Client: The target is the acyl carrier protein from unclassified Candidatus Accumulibacter: MNELFALIAAALKLPPSAIEPGTSMKNTPAWDSLAHMELIIGIEDRYQVILDADEIADMSSVASIITQLAKRGLVDDAA

The starting nanobody, numbered sequentially along its chain, is: QVQLVESGGGPVEAGGSLRLSCAASGRTFSTEIMAWFRQAPGKEREFLSVLLWNLDKPSIADSVKGRFTMSRDPAKITVYLQMNGLKPEDTAVYYCAAARLSREVLRHWGSSEFDWGQGTQVTVSS

Structure prediction before any mutation:
Amino acid sequence: MNELFALIAAALKLPPSAIEPGTSMKNTPAWDSLAHMELIIGIEDRYQVILDADEIADMSSVASIITQLAKRGLVDDAA
Amino acid sequence: QVQLVESGGGPVEAGGSLRLSCAASGRTFSTEIMAWFRQAPGKEREFLSVLLWNLDKPSIADSVKGRFTMSRDPAKITVYLQMNGLKPEDTAVYYCAAARLSREVLRHWGSSEFDWGQGTQVTVSS
Repeated sequence: MNELFALIAAALKLPPSAIEPGTSMKNTPAWDSLAHMELIIGIEDRYQVILDADEIADMSSVASIITQLAKRGLVDDAA
Repeated sequence: QVQLVESGGGPVEAGGSLRLSCAASGRTFSTEIMAWFRQAPGKEREFLSVLLWNLDKPSIADSVKGRFTMSRDPAKITVYLQMNGLKPEDTAVYYCAAARLSREVLRHWGSSEFDWGQGTQVTVSS
């Protein structure tokens, strides 16, 4: 889990302390299309997966990223 | 394949504005990446902006941030580049590009996986 938050922070070019489950594209100006593409590359490399288009589109918040990765058994559901 | 038709280029005075359009056709858009590039004479093609069609939150290159914005109209399957505060150094052929979202495209911007429009000339007079 901490590695995922660090990965997300790096892609968004934000400090890890700025990343929380409520962090989303709607409330984070730095989370644009290019940052999202870098995030997807990072997730695929870290977890050795290929994400499909629906998963990529659904990963619009930290909470939804956790949900999508948990569906694949790649992270523990923290909730 | 995606077919792209740019329009809206032409002469404009320094400080002026133009809106470029790029209409896309050929297949269903679900995971397309749409981008704007430009190429000035004797220079390499320069990235300007990109959006994931389903995300609709475009990225703008630092060199034009604050002056250029990108948007889309899903009903017309069209992307736009709004260019404000134009300068003579913005003179270039402007290209629209599209690619299907894939791992290769994410790692190699401007690669052969992109479909390109014909380009539209923008000429900014001093």

Consultant: Every structure and binding outcome discussed here is a computational prediction rather than a measurement.

Client: Is Glu32→Tyr + Ser112→Asp in the binder tolerated without loss of affinity?

Consultant: Yes, with predicted affinity about unchanged. Neither position, in CDR1 and CDR3 respectively, keeps steady contact with the target before or after, which probably explains the indifference. The starting design stays.

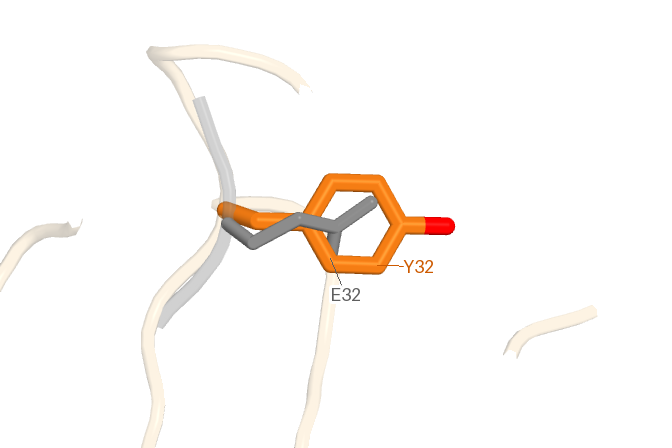
Glu32→Tyr, with the old binder overlaid on the new pose, old side chain gray and new orange; target residues, blue in close-ups, are too distant to appear. Dashes in these pictures mark polar contacts in a single prediction; the text counts only contacts that most of the models share.

Client: Any binding benefit from Lys57→Val + Arg103→Leu?

Consultant: No predicted benefit, no harm. In CDR2, valine gives up lysine's hydrogen bonds to the backbone of target Met25, Thr28 and Trp31, but lies against Met25 and Asp32 and keeps the backbone bonding to Ser33. In CDR3, leucine trades salt bridges with target Glu44 and Asp45 for contact with Ile41. Nonpolar contacts may offset the polar losses. Neither replacement is kept.

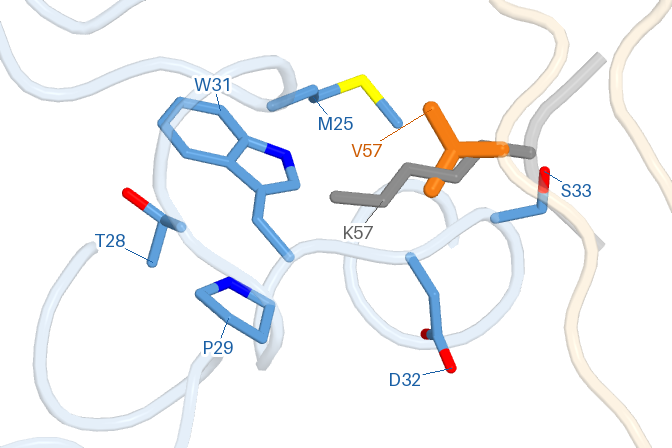
Lys57→Val beside target Met25, Thr28, Trp31, Asp32 and Ser33.

Client: Comment on whether Ser59→Leu favours or disfavours binding to the target.

Consultant: It does neither in the prediction. Leucine at this CDR2 position still touches target Leu34, but loses serine's hydrogen bonds to Asp32 and the backbone of Ser33 and Leu34. Binder Leu52 and Lys57 also lose some bonding to target Ser33. The contacts don't explain why this costs so little. Serine stays.

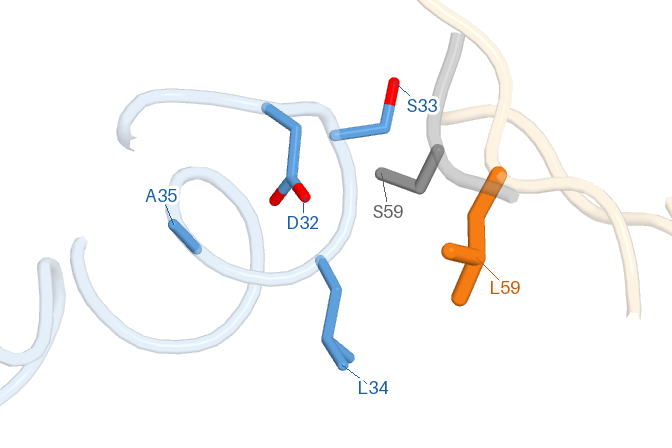
Ser59→Leu beside target Asp32, Ser33 and Leu34.

Client: Does affinity survive Leu55→Glu?

Consultant: Yes, the computed affinity holds about level. This CDR2 leucine rests against target Met25, Ser33 and His36, whereas glutamate reaches only Met25. Leucine's extra contacts seem to contribute little here. The mutant is not adopted.

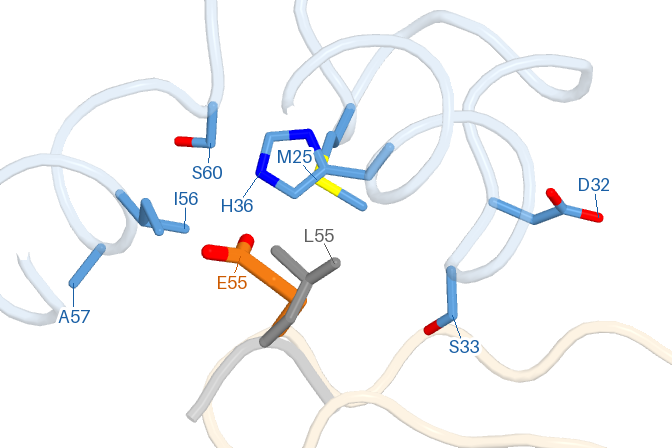
Leu55→Glu beside target Met25, Ser33 and His36.

Client: Is there any binding benefit from Leu52→Ile + Leu101→Gln?

Consultant: Neither benefit nor harm is expected. Isoleucine in CDR2 preserves the backbone hydrogen bond to target Ser33 and the contact with Met37, and adds packing against Ser33 and His36. Glutamine in CDR3 only grazes target Ile56, which leucine lay against. Gain and loss may cancel, or both may be minor. The starting design remains the best design so far.

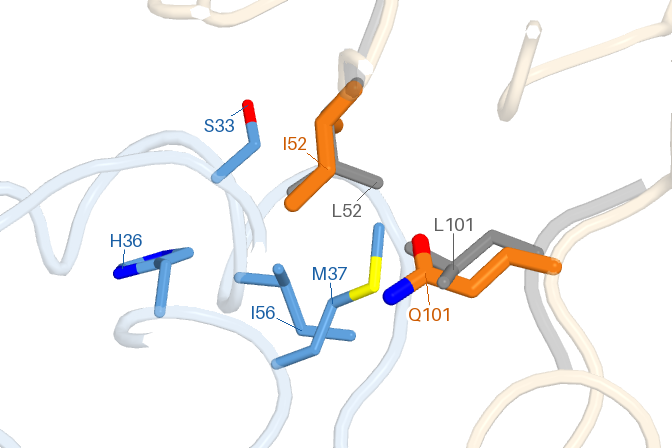
Leu52→Ile + Leu101→Gln with target Ser33, His36, Met37 and Ile56.

Client: Does Leu52→Asp favour or disfavour binding?

Consultant: It disfavours predicted binding. Leucine sits against target Met37 and bonds to Ser33 through its backbone; with aspartate, the complex cannot be placed reliably, so its contacts are uncertain. Since isoleucine is accepted here, the likely problem is a charged group pressed against a nonpolar surface. Leucine stays.

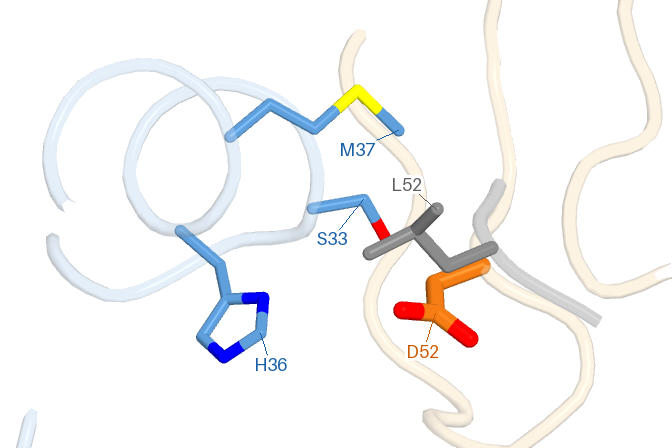
Leu52→Asp near target Ser33, His36 and Met37.

Client: Is Ser59→His tolerated without loss of affinity?

Consultant: Yes, and predicted affinity even improves. Histidine gives up the hydrogen bonds to the target backbone but keeps the one to Asp32, and its ring lies against both Asp32 and Leu34. Binder Lys57 also gains contact with target Met25. Combining a hydrogen bond with broader packing may be what serine and leucine each lack. This becomes the best design so far.

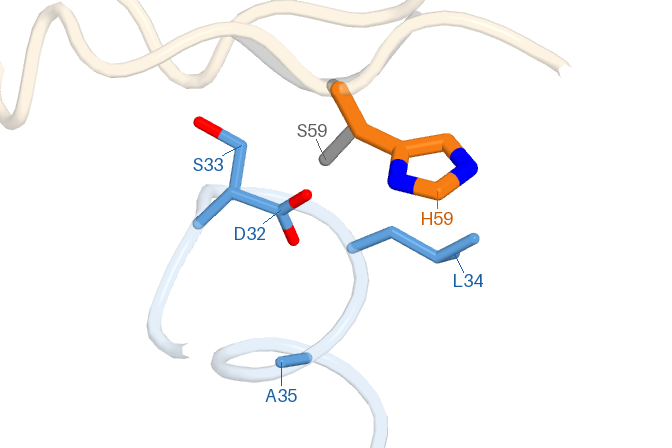
Ser59→His beside target Asp32, Ser33 and Leu34.

Client: Any binding benefit from Arg107→Glu?

Consultant: Yes, a predicted benefit. This CDR3 arginine forms a salt bridge with target Asp45, while glutamate makes no lasting contact at all. The contacts don't explain the gain, though they show this salt bridge is dispensable. Glu107 is carried forward alongside His59.

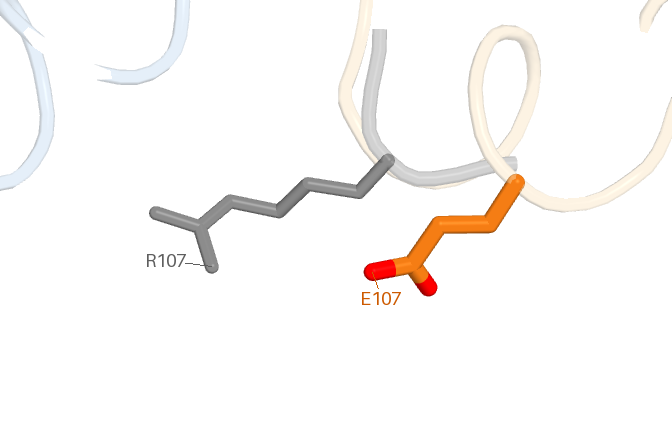
Arg107→Glu, with the old binder overlaid on the new pose and no target residue near enough to draw.

Client: Comment on whether Met34→Val favours or disfavours binding.

Consultant: It does neither, as modelled. Neither side chain engages the target from this CDR1 position, so the replacement presumably leaves the interface much as it is. The binder keeps Met34.

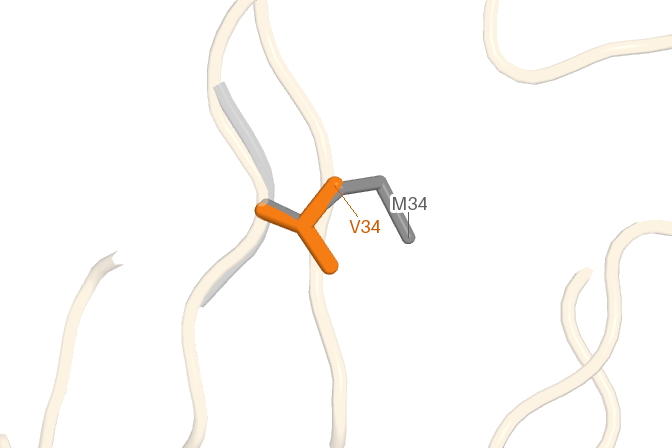
Met34→Val, with no target residue within drawing range.

Client: Is Lys57→Trp + His59→Asn tolerated?

Consultant: No, predicted affinity is lost. Tryptophan spreads across target Met25, Trp31, Asp32, Ser33 and His36 but retains none of lysine's hydrogen bonds. Asparagine touches Leu34 and lets go of Asp32. Binder Leu52 loses its bond to target Ser33, and binder Leu55 leaves Met25 and His36, while new contacts appear elsewhere. Bulk may be displacing CDR2, though neither replacement can be blamed alone. Both are dropped.

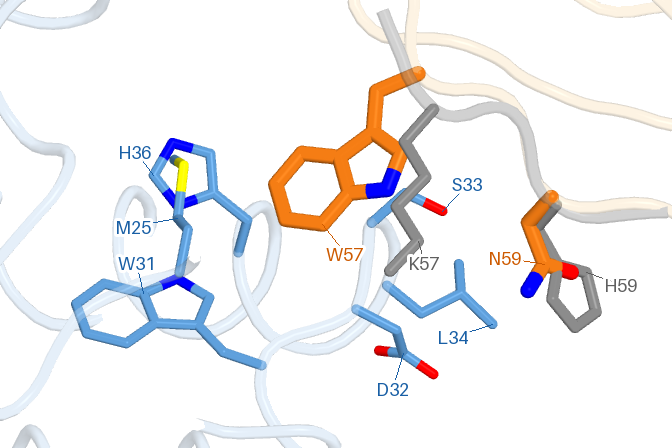
Lys57→Trp + His59→Asn, with the old binder overlaid on the new pose, near target Met25, Trp31, Asp32, Leu34 and His36.

Client: Does Thr31→His + Lys57→Asp bring any binding benefit?

Consultant: None. It's a predicted liability. In CDR1, histidine loses threonine's contact with target Ala53. Aspartate keeps the backbone bonding to target Ser33 but loses lysine's bonds to Met25, Thr28 and Trp31. The valine mutant loses those too without harm, so a negative charge beside target Asp32, or the CDR1 replacement, is a likelier cause. Neither is kept.

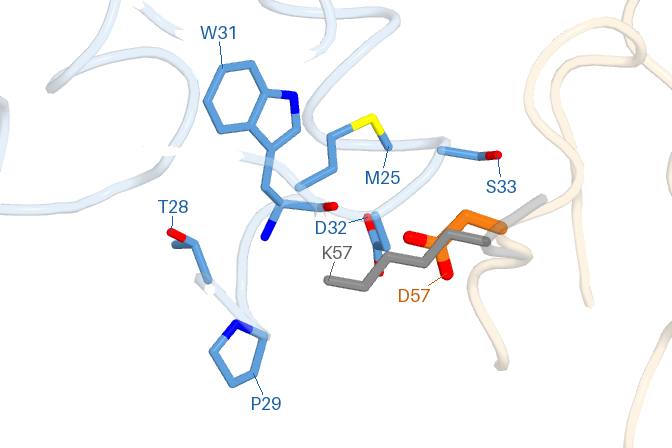
Lys57→Asp beside target Met25, Thr28, Trp31, Asp32 and Ser33.

Client: Does Leu51→Ser + His59→Asn favour or disfavour binding?

Consultant: It strongly disfavours binding in the prediction. Serine in CDR2 hydrogen-bonds to target Ser33, which leucine only brushes. Asparagine bonds to target Asp32 and the Leu34 backbone, but lacks histidine's packing against Asp32. Meanwhile binder Val50 loses target Met37, and binder Lys57 loses its packing against Met25 and Trp31. The added hydrogen bonds apparently cannot make up for looser packing. The mutant is set aside.

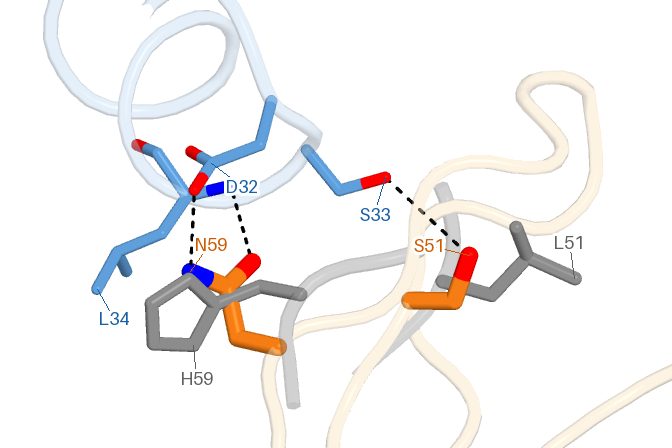
Leu51→Ser + His59→Asn with target Asp32, Ser33 and Leu34.

Client: Is Ile33→Phe + Leu55→Phe tolerated without loss of affinity?

Consultant: Yes, and the modelled affinity rises. Binder Phe33 in CDR1 meets target Met37, as isoleucine does. Binder Phe55 keeps leucine's contacts with target Met25 and His36 and extends over Trp31, Asp32 and Ser33. A broad ring plausibly covers this surface better, but the credit belongs to the pair. Both join the best design so far.

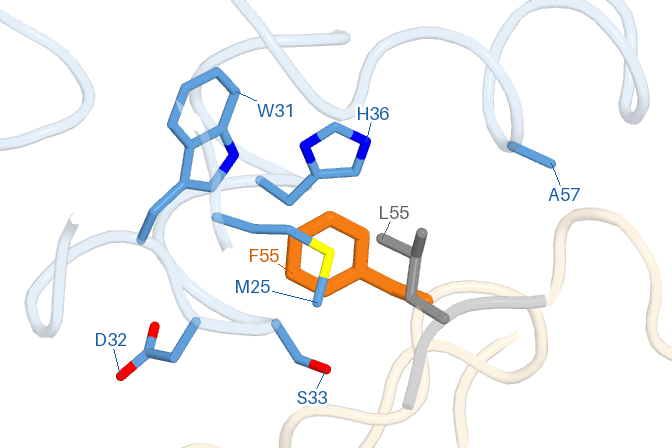
Leu55→Phe beside target Met25, Trp31, Asp32, Ser33 and His36.

Client: Any binding benefit from Phe29→Asp + His59→Ser?

Consultant: None; it is expected to be a liability. CDR1 position 29 has no stable target contact either way. Serine regains its bonds to the backbone of target Ser33 and Leu34 but gives up packing against Asp32. Binder Phe55 loses target Trp31, and binder Lys57 its packing against Met25. This fits the earlier preference for histidine, although removing Phe29 could also unsettle CDR1. Neither is kept.

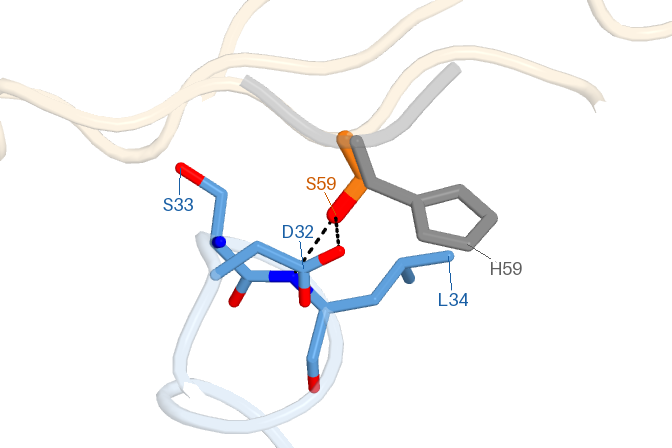
His59→Ser beside target Asp32, Ser33 and Leu34.

Client: Comment on whether Asn54→Val + Arg103→Lys favours or disfavours binding.

Consultant: It favours predicted binding. In CDR2, asparagine merely skims target Ala53 and Ala57, whereas valine settles against Ile56 and Ala57, a nonpolar patch that should suit it. Lysine keeps arginine's salt bridge to target Asp45 and its contact with Ile41, and also lies against Asp45. Either replacement could contribute, and both are carried forward.

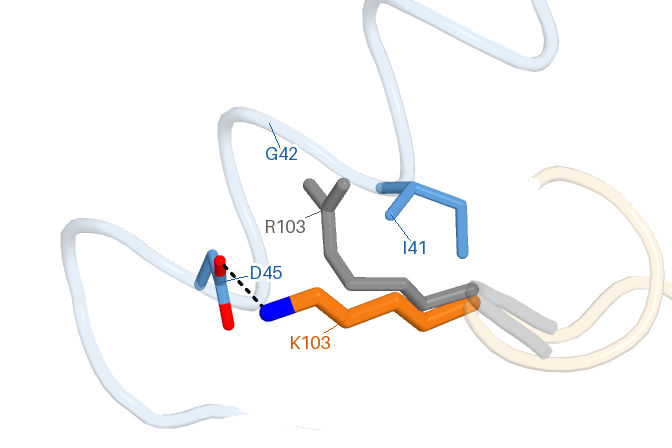
Arg103→Lys beside target Ile41 and Asp45.

Client: Is Val54→Asp + Phe55→Leu tolerated?

Consultant: No, predicted affinity falls sharply. Aspartate leaves target Ile56 and hardly reaches Ala57. Leucine retains target Met25 and His36 but loses the ring's contacts with Trp31, Asp32, Ser33 and Ser60. A charge facing a nonpolar patch and a smaller neighbour are both plausible causes, and their shares cannot be separated. Val54 and Phe55 stay.

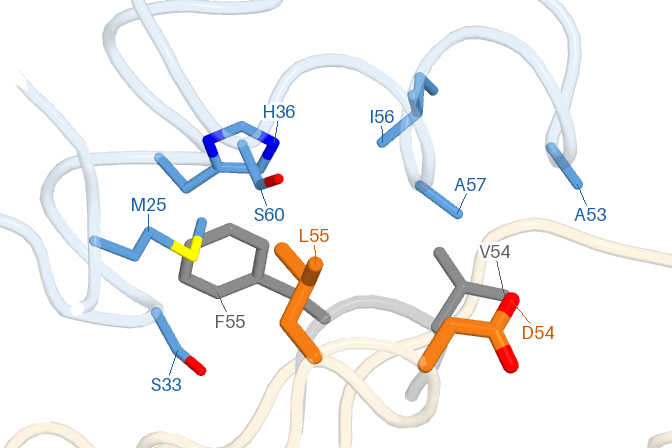
Val54→Asp + Phe55→Leu with target Met25, His36, Ile56, Ala57 and Ser60.

Client: Any binding benefit from Phe33→Trp + Leu106→Glu?

Consultant: None. It's a large predicted liability. Tryptophan keeps target Met37, adds His36 and Ile56, and bonds to the Ser33 backbone, but binder Val50 and Leu52 both lose Met37. In CDR3, glutamate abandons leucine's contacts with target Met37, Glu38 and Ile41. Tryptophan may crowd its neighbours, and glutamate probably suits neither the nonpolar residues nor the like charge of Glu38. Both are dropped.

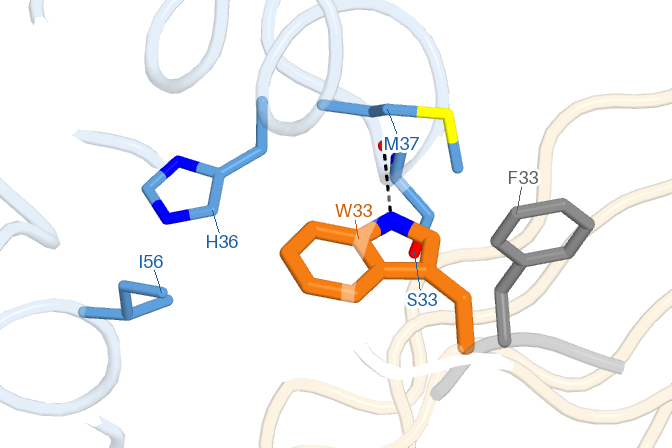
Phe33→Trp beside target Ser33, His36, Met37 and Ile56.

Client: Which design comes out best overall?

Consultant: The one carrying Ile33→Phe + Asn54→Val + Leu55→Phe + Ser59→His + Arg103→Lys + Arg107→Glu. It is predicted to bind far better than the starting design, with a confidently modelled interface.

Its sequence is: QVQLVESGGGPVEAGGSLRLSCAASGRTFSTEFMAWFRQAPGKEREFLSVLLWVFDKPHIADSVKGRFTMSRDPAKITVYLQMNGLKPEDTAVYYCAAARLSKEVLEHWGSSEFDWGQGTQVTVSS

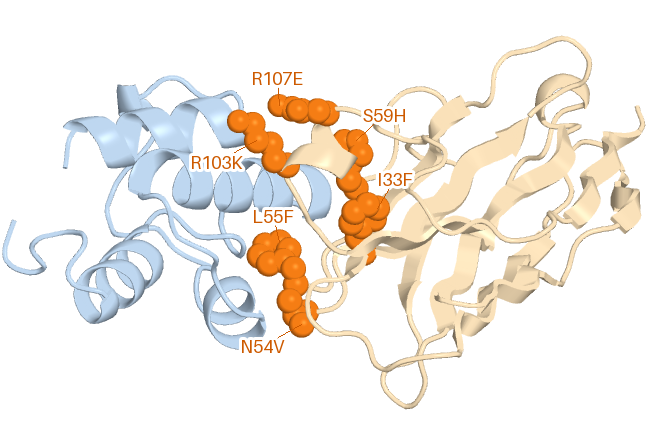
The final complex, with the target pale blue, the binder pale orange and side chains that differ from the start as orange spheres.

Client: What does this target want from a binder?

Consultant: The predictions favour nonpolar cover for the target's helical surface at Leu34, Met37, Ile40 and Ile41, supplied by binder Phe33, Val50, Leu52, Leu101, Leu106 and Trp109. They also favour a small nonpolar residue at binder 54, facing target Ile56 and Ala57, and an aromatic ring at 55, spanning target Met25, Trp31 and His36, though both gains come from paired replacements.

Around target Asp32, the clearest preference is histidine at binder 59, which both bonds and packs. Binder Lys57 reaches the backbone of the neighbouring target loop, and binder Lys103 pairs with target Asp45, but a mutant with nonpolar residues at both positions fares about as well as its parent. At binder 107, glutamate is favoured over arginine despite the lost salt bridge.

The predictions argue against aspartate at binder 52 and, less certainly because the evidence comes from pairs, against acidic residues at 54, 57 and 106, tryptophan at 33 or 57, and serine at 51 or asparagine at 59. Above all, they favour keeping the close packing around target Met37 and Asp32 over trading it for extra hydrogen bonds.